Designing a minibinder against an IS200/IS605 family transposase

The target is a bacterial transposase of the IS200/IS605 family.

Target sequence: MANTYTQIYIQIVFATSERVASVPERHTDRVYRYITGIVQESGHKLIAINGMPDHVHVLIGYNPSQSLSDLVRDVKCDSTKFINDNRLGIGRFAWQEGYGAFSYARSQLDAVAKYIMNQRDHHRVRSFRDEYVEMLRKFDVAFDDRYLFKWRDSCPAPDGAD

Starting 77-residue binder: MSEADIALEGKKYFEEKLGIDVGIANYKNAPIFFAANAPESQDDILKEEIKKFLEKKKQKKFYLVITRNKKIYVYEL

Predicted complex (target, then binder):
């Protein structure tokens, strides 16, 4: 829209299904670039994307012409098809239902982007559960433990991505 | 300078110098730069500017991903 000006920045977080293997690290570049393509073609700005075998963080400049839920649905659906059609995961890949979304001011973008780029280092000693619960609390988001992501039952065994 | 610092600094530099939106990721100790809305005529200039910047940072490898008309073009440089 020619007369619409926005500075809306959102970090989106979503997780792989607890019942399937994650995407192996050797294939994450293909997943990240496919998701980036969906985001950019939908008219959003991709700022940073990174993750671990069990989850992904996507930082965007959000375009209000599309609802956030529609964007996330498109990302999940299209990337699931891409991952399965190309056999990038072990077994049948799926994302869990739900996502987290957290807004930021322009002045915070550098720190958030660096945090996203440092996911491997961040998760050397912290689980995704601890990270996600901390984010919800930091942003004062009310939540019910029964409706969070399903966590994996074992200690994380990083595939050299630790 | 960490890989994250190099990627973020590069993103800002190329956005300012070339007037395009650049996203970042990491893959196997190399930055990925995602360019959007770059005219095809700028592809060689973009590749050369990224290469020059990363050589100054002693970063030997990077990935450039260009999204154009619902297609993805990947360059490993």
């Amino acid at each position: 829209m020619a007369n619409t000006y926005t500075q809306i920045y959102i970090q989106i977080v979503f997780a792989t299904s607890e019942r399937v293997a994650s995407v192996p690290e050797r294939h994450t570049d293909r997943v990240y670039r496919y998701i980036t393509g969906i985001v950019q073609e939908s008219g959003h700005k991709l700022i940073a994307i990174n993750g671990m075998p069990d989850h992904v963080h996507v930082l965007i400049g959000y375009n209000p012409s599309q609802s956030l839920s529609d964007l996330v649905r498109d990302v999940k659906c299209d990337s699931t098809k891409f991952i399965n059609d190309n056999r990038l995961g072990i077994g049948r890949f799926a994302w869990q239902e739900g996502y987290g979304a957290f807004s930021y001011a322009r002045s915070q973008l550098d720190a958030v982007a660096k945090y996203i780029m440092n996911q491997r280092d961040h998760h050397r000693v912290r689980s995704f559960r601890d990270e996600y619960v901390e984010m919800l609390r930091k942003f004062d988001v009310a939540f019910d433990d029964r409706y969070l992501f399903k966590w994996r039952d074992s200690c994380p065994a990083p595939d050299g991505a630790d | 300078m960490s890989e994250a610092d190099i990627a973020l600094e590069g993103k800002k530099y190329f956005e300012e110098k070339l007037g395009i939106d650049v996203g970042i990721a990491n893959y196997k100790n190399a930055p990925i730069f995602f360019a959007a809305n770059a005219p095809e005529s700028q592809d060689d200039i973009l590749k050369e500017e990224i290469k020059k910047f990363l050589e100054k940072k002693k970063q030997k490898k990077f990935y450039l991903v260009i999204t154009r008309n619902k297609k993805i073009y990947v360059y490993e440089l």

The target's site comprises a strand from K45 to N50, a helical face including R33, T36, Q40 and E41, a loop carrying R26, and another helix presenting D110, K114, M117 and R120. Every structure and binding outcome here comes from computation, with no experimental measurement behind it. Each step mutates the current lead and is compared with it. Below, residues belong to the binder unless marked as the target's.

Step 1. I24F, A25F, I72Y and V74D together send computed binding sharply down, leaving no reliable pose. In the lead, I24 and A25 lie along the target strand, and V74 rests against target R33. Aromatic rings may crowd the strand pairing, but the mutations cannot be judged separately.

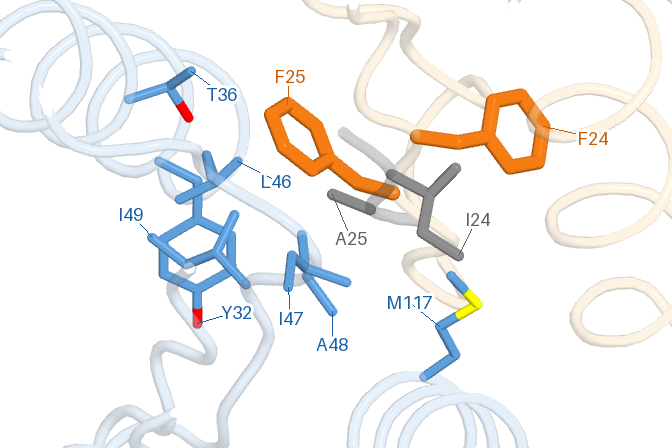
I24F and A25F near target I47, A48, I49 and M117, with old side chains gray, new ones orange and target residues blue. Each close-up shows one of several predicted models, with close polar atoms joined by dashes; only those that persist from model to model count as bonds in the text.

Step 2. A36M is predicted to improve binding and enters the lead. Alanine in this loop touches only target Q40, whereas methionine also reaches target L46. The longer, flexible side chain plausibly covers hydrophobic surface that a methyl group cannot reach.

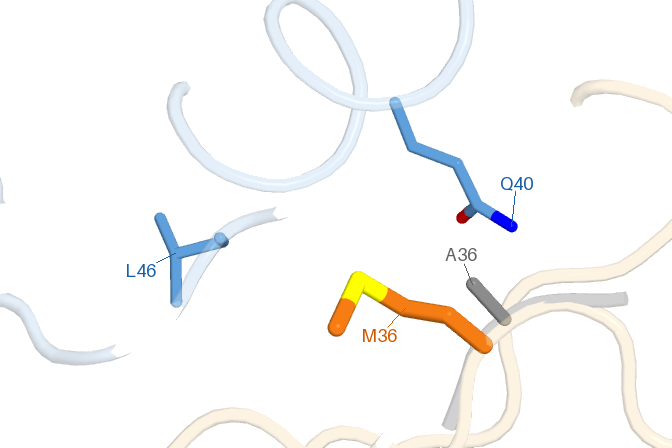
A36M with target Q40 and L46.

Step 3. The calculation strongly disfavors K12R, G23I, Y27Q and K70I, and finds no dependable placement. The set removes the Y27 ring from target R26 and D29 and puts a branched side chain at G23, beside the target strand. Either could contribute.

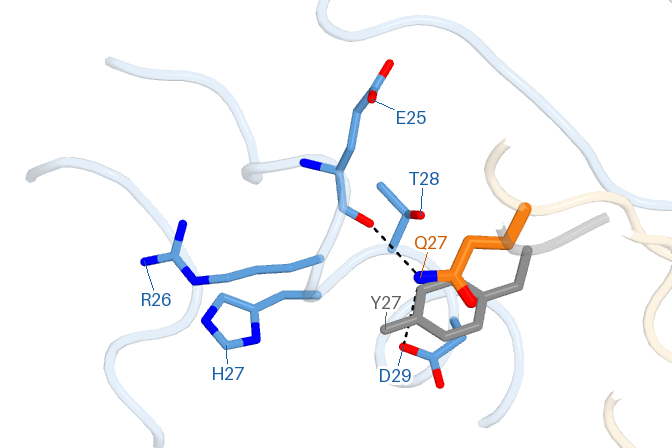
Y27Q beside target residues E25 to D29.

Step 4. With A4V, D5S, A25E and K28H, computed binding drops steeply and the pose becomes uncertain. Serine cannot keep the salt bridge from D5 to target K114, and A25E puts a charge where alanine meets hydrophobic target I49. Both are plausible costs.

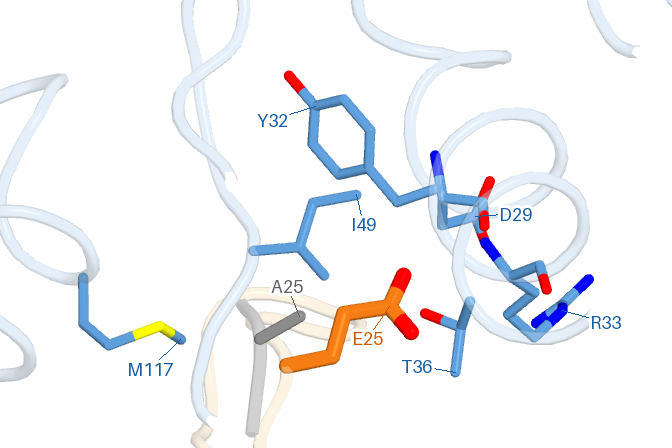
A25E among target Y32, R33, T36 and I49.

Step 5. D21E, G23S, A25E and F34Y are predicted to impair binding severely, with no trustworthy complex. D21E keeps the charge that pairs with target K45, and F34Y keeps the ring that lies on target R33, T36 and I49. Suspicion falls on the strand mutations, especially the recurring A25E, though neither is isolated.

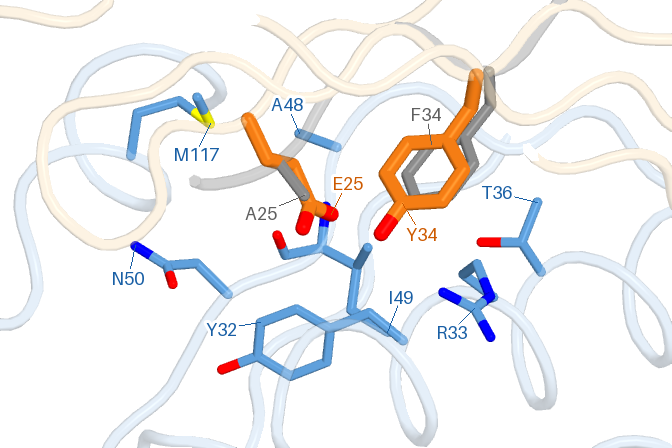
F34Y and A25E, overlaid on the earlier design's pose, near target R33, T36 and I49.

Step 6. Y27N lowers computed binding. Tyrosine lies against target R26 and D29 and hydrogen-bonds to the backbone of the former, while asparagine only grazes target D29. The hydrogen bond from T67 to target Q40 also disappears. This end of the first strand appears to need tyrosine's reach and broad surface.

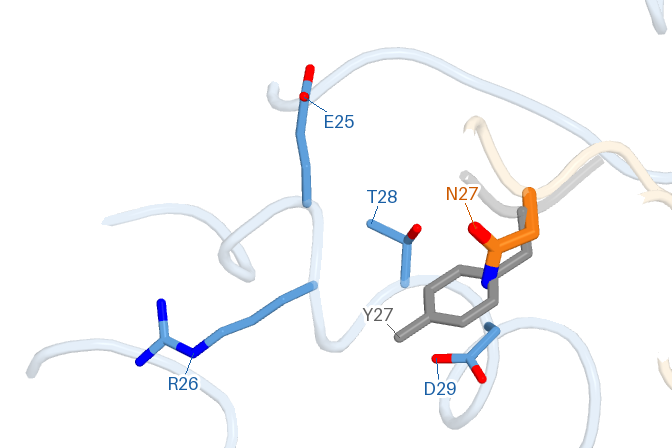
Y27N with target R26 and D29.

Step 7. A25S is favored by the calculation and is carried forward. Serine keeps alanine's contact with target I49 and adds a hydrogen bond to its backbone. N26 gains a hydrogen bond to target N50, although I32 and V65 lose some packing. A small hydroxyl seems well suited to the exposed backbone at a strand edge.

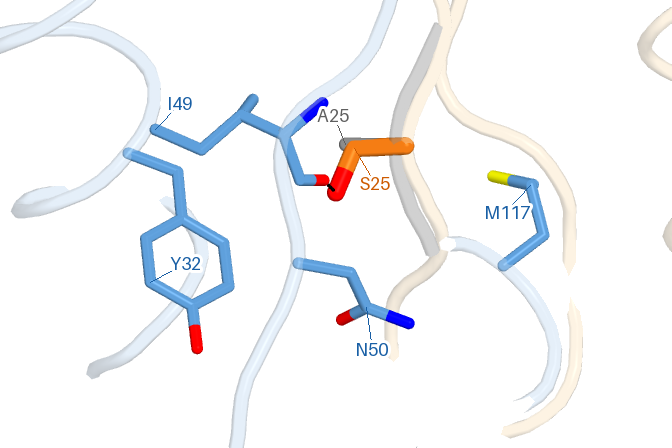
A25S with target Y32, I49 and N50.

Step 8. Computed binding falls far for D21E, I24K, Y27I and M36S, which yield no credible pose. I24K brings charge to the hydrophobic contact with target A48 and M117. The set also gives up the Y27 hydrogen bond and the reach of M36, so there are several possible causes.

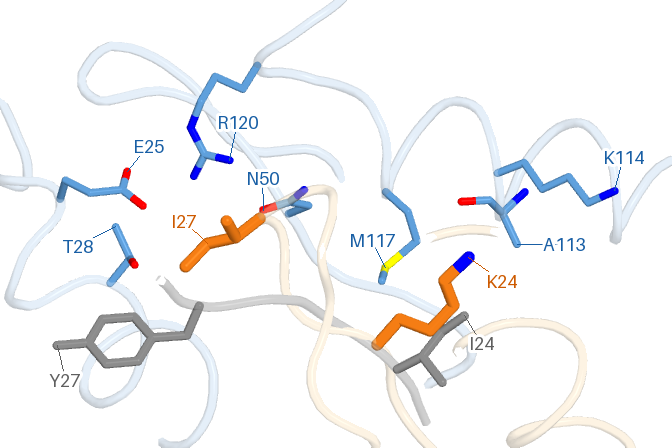
Y27I and I24K, overlaid on the earlier design's pose, near target E25, T28, K114 and M117.

Step 9. G23L alone is strongly disfavored by the calculation. Glycine only brushes the target strand, while leucine packs against target T36, L46, I47 and I49. Despite this, and new helix packing on target K114, contacts loosen at D21, Y27 and N26, which loses its hydrogen bond to the target M117 backbone. The added bulk probably disturbs how the whole strand sits.

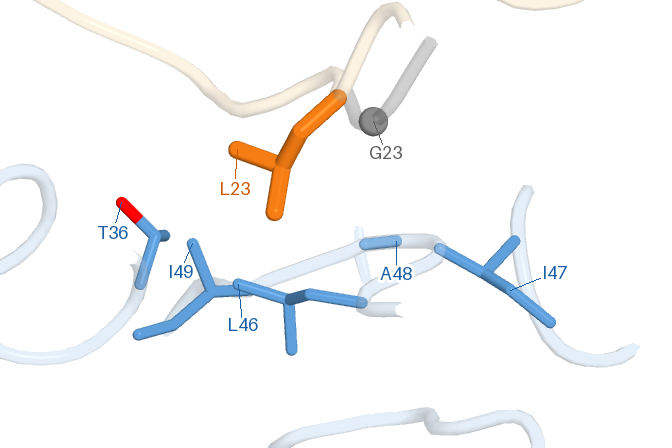
G23L among target T36, L46, I47 and I49.

Step 10. A4L, L8S, G23Q and V65Y are predicted to weaken binding greatly, and no pose is convincing. L8S shrinks a helix side chain resting on target D110 and K114, while the others add bulk near target M117, L46 and R33. G23Q echoes step 9, but its share is unknown.

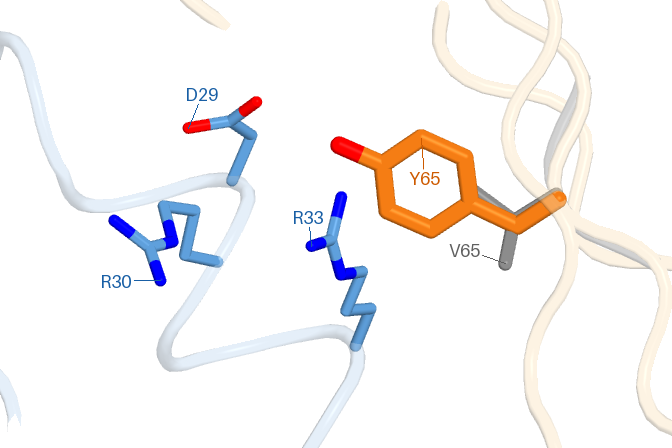
V65Y, overlaid on the earlier design's pose, near target D29, R30 and R33.

Step 11. With N26E, K28Q, F34Y and A35P, computed binding goes up, and the lead takes all four. E26 keeps the hydrogen bond to target N50 and trades the one to the target M117 backbone for a salt bridge with target R120. Y34 leaves target L46 but gains a backbone hydrogen bond with target Q40, which P35 skims. M36 shifts from target L46 onto target G43, H44 and K45, while T67 loses its bond to target Q40. Position 28 has no steady contact before or after. No single mutation can claim the gain.

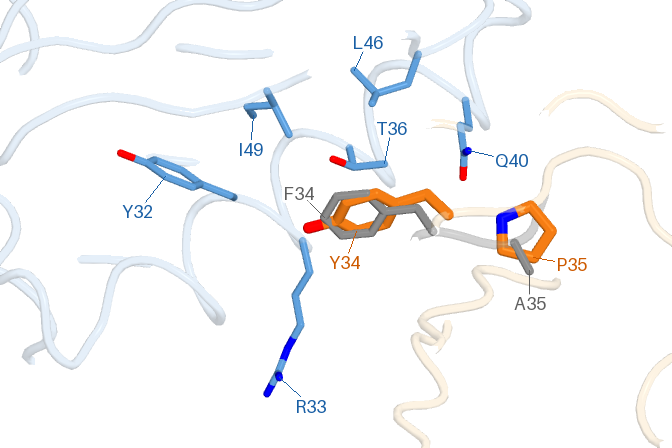
F34Y and A35P with target R33, T36, Q40 and I49.

Step 12. K12R, E26M, V65A and N69P are predicted to impair binding heavily. R12 retains the salt bridge to target D110, but M26 touches only target M117, giving up target N50 and R120. A65 hardly reaches target R33, P69 loses a faint contact with target E41, and the Y34 bond to target Q40 disappears. The damage may be cumulative.

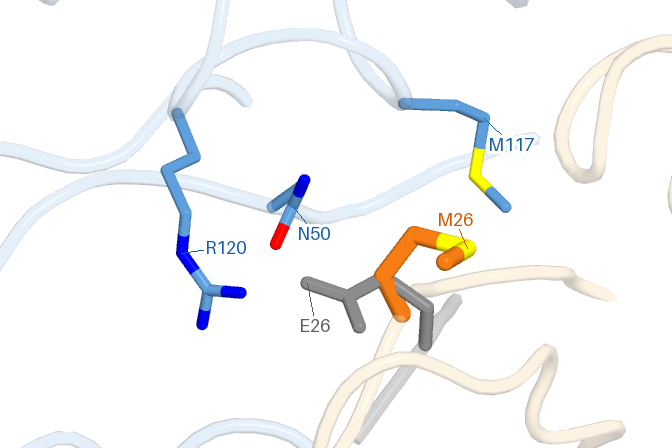
E26M with target N50, M117 and R120.

Step 13. The calculation strongly disfavors L8H, K12E, I24Y and T67L, and cannot place the binder reliably. K12E turns a salt bridge with target D110 into a likely repulsion, and I24Y puts a large ring where isoleucine fits against target A48 and M117. Their separate effects are unresolved.

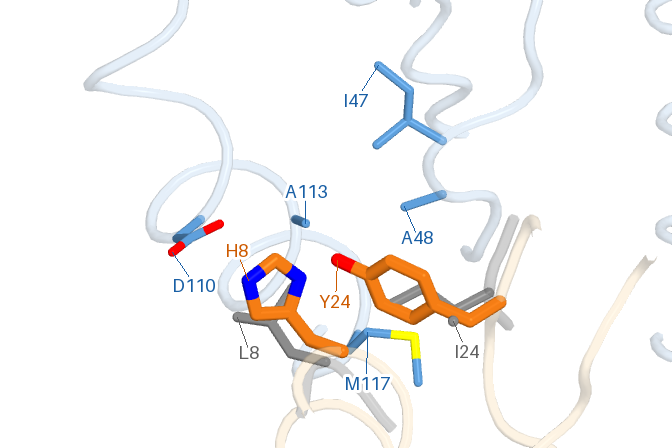
I24Y and L8H, overlaid on the earlier design's pose, near target A48, D110 and M117.

Step 14. D5E leaves computed binding about level and is not kept. Either acid forms the salt bridge from the first helix to target K114, whose flexible side chain presumably accommodates the extra length.

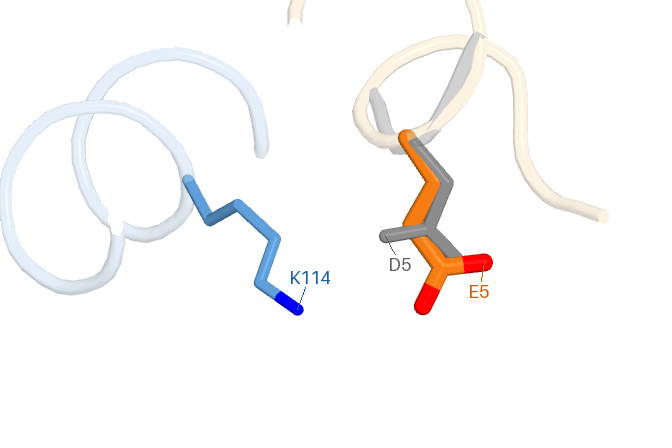
D5E with target K114.

Step 15. For N69D, predicted binding hardly moves, so the lead stands. Both loop residues only graze target E41, probably too lightly for the new negative charge to matter.

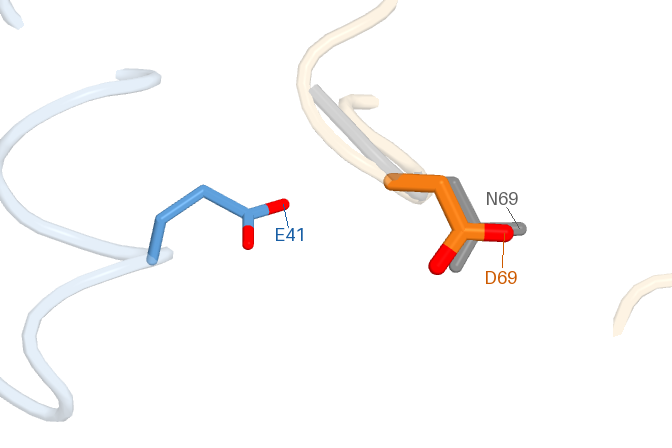
N69D with target E41.

Step 16. E26K makes little difference to computed binding and is not adopted. Lysine loses the links to target N50 and R120 but hydrogen-bonds to the target M117 backbone, while L8 gains contact with target K114. These changes may offset each other. The salt bridge thus looks dispensable, and its loss alone is unlikely to explain step 12.

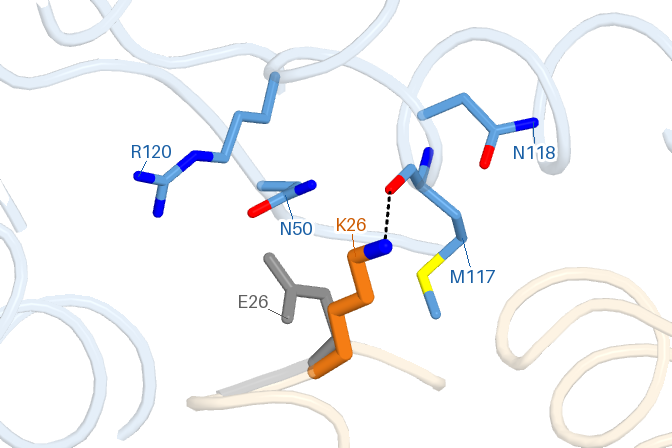
E26K with target N50, M117 and R120.

Step 17. K70G is neither favored nor disfavored by the calculation, and the lead keeps lysine. The hydrogen bond to target E41 uses the binder's loop backbone, so it survives removal of the side chain.

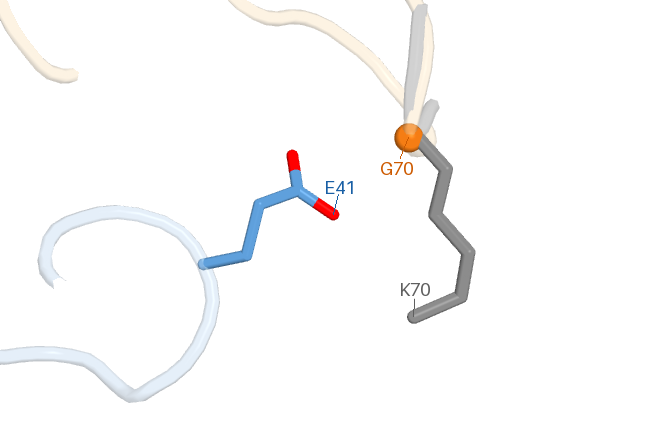
K70G with target E41.

Step 18. L8Q, G23P, P35A and R68N take computed binding far down, without a dependable pose. In the lead, G23 makes a backbone hydrogen bond with target L46. Proline lacks an amide hydrogen and constrains the chain, so it could break this pairing, though the other mutations may contribute.

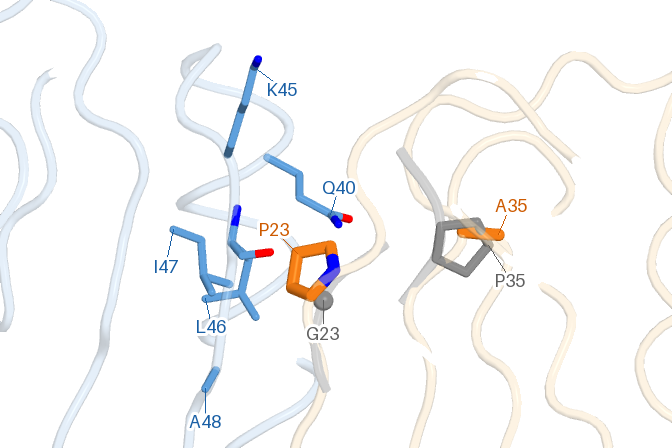
G23P and P35A, overlaid on the earlier design's pose, near target Q40, L46 and I47.

Step 19. D5E, L8F, S25T and P35A are predicted to impair binding markedly. T25 keeps serine's contacts with target I49, and F8 spreads from target D110 onto target A113 and K114. However, E5 no longer forms the salt bridge it made in step 14, and A35 loses touch with target Q40. Hydrogen bonds from E26 to target N50 and Y34 to target Q40 vanish, while others form at Y34 and T67. These mixed changes identify no single cause.

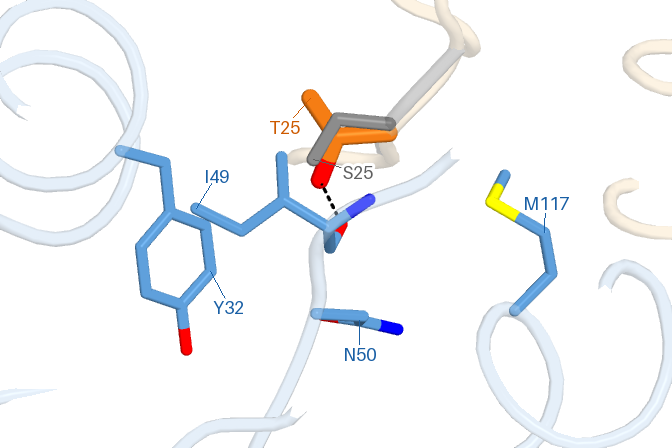
S25T with target Y32, I49 and N50.

The best design is the lead from step 11, carrying A25S, N26E, K28Q, F34Y, A35P and A36M. Its modelled interface is confident, and its predicted binding is far better than that of the starting binder.

Final sequence: MSEADIALEGKKYFEEKLGIDVGISEYQNAPIFYPMNAPESQDDILKEEIKKFLEKKKQKKFYLVITRNKKIYVYEL

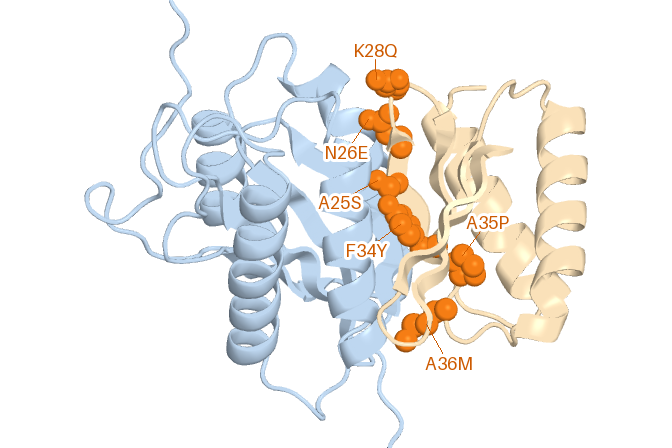
The final complex, with the target pale blue, the binder pale orange and side chains that differ from the start as orange spheres.

Against this target, the predictions favor a binder strand paired with target L46 to I49. It has glycine at 23, hydrophobic isoleucine at 24, a small hydrogen-bonding serine at 25 and tyrosine at 27 reaching target R26 and D29. Position 26 accepts glutamate or lysine, each finding a polar partner near target M117.

Beside that strand, the favored design sets an aromatic ring at 34 against target R33, T36 and I49, and a long methionine at 36 by target Q40. V65, I72 and V74 cover target R33. Complementary charges flank the site: an acid at 5 for target K114, a base at 12 for target D110 and an acid at 21 for target K45. Loop positions 69 and 70 tolerate the changes tried singly.

The clearest things to avoid, by the calculation, are bulk at 23 and a short replacement for Y27. Large or charged substitutions at 24 and 25 and charge reversal at 12 also look unfavorable, though they appear only alongside other mutations.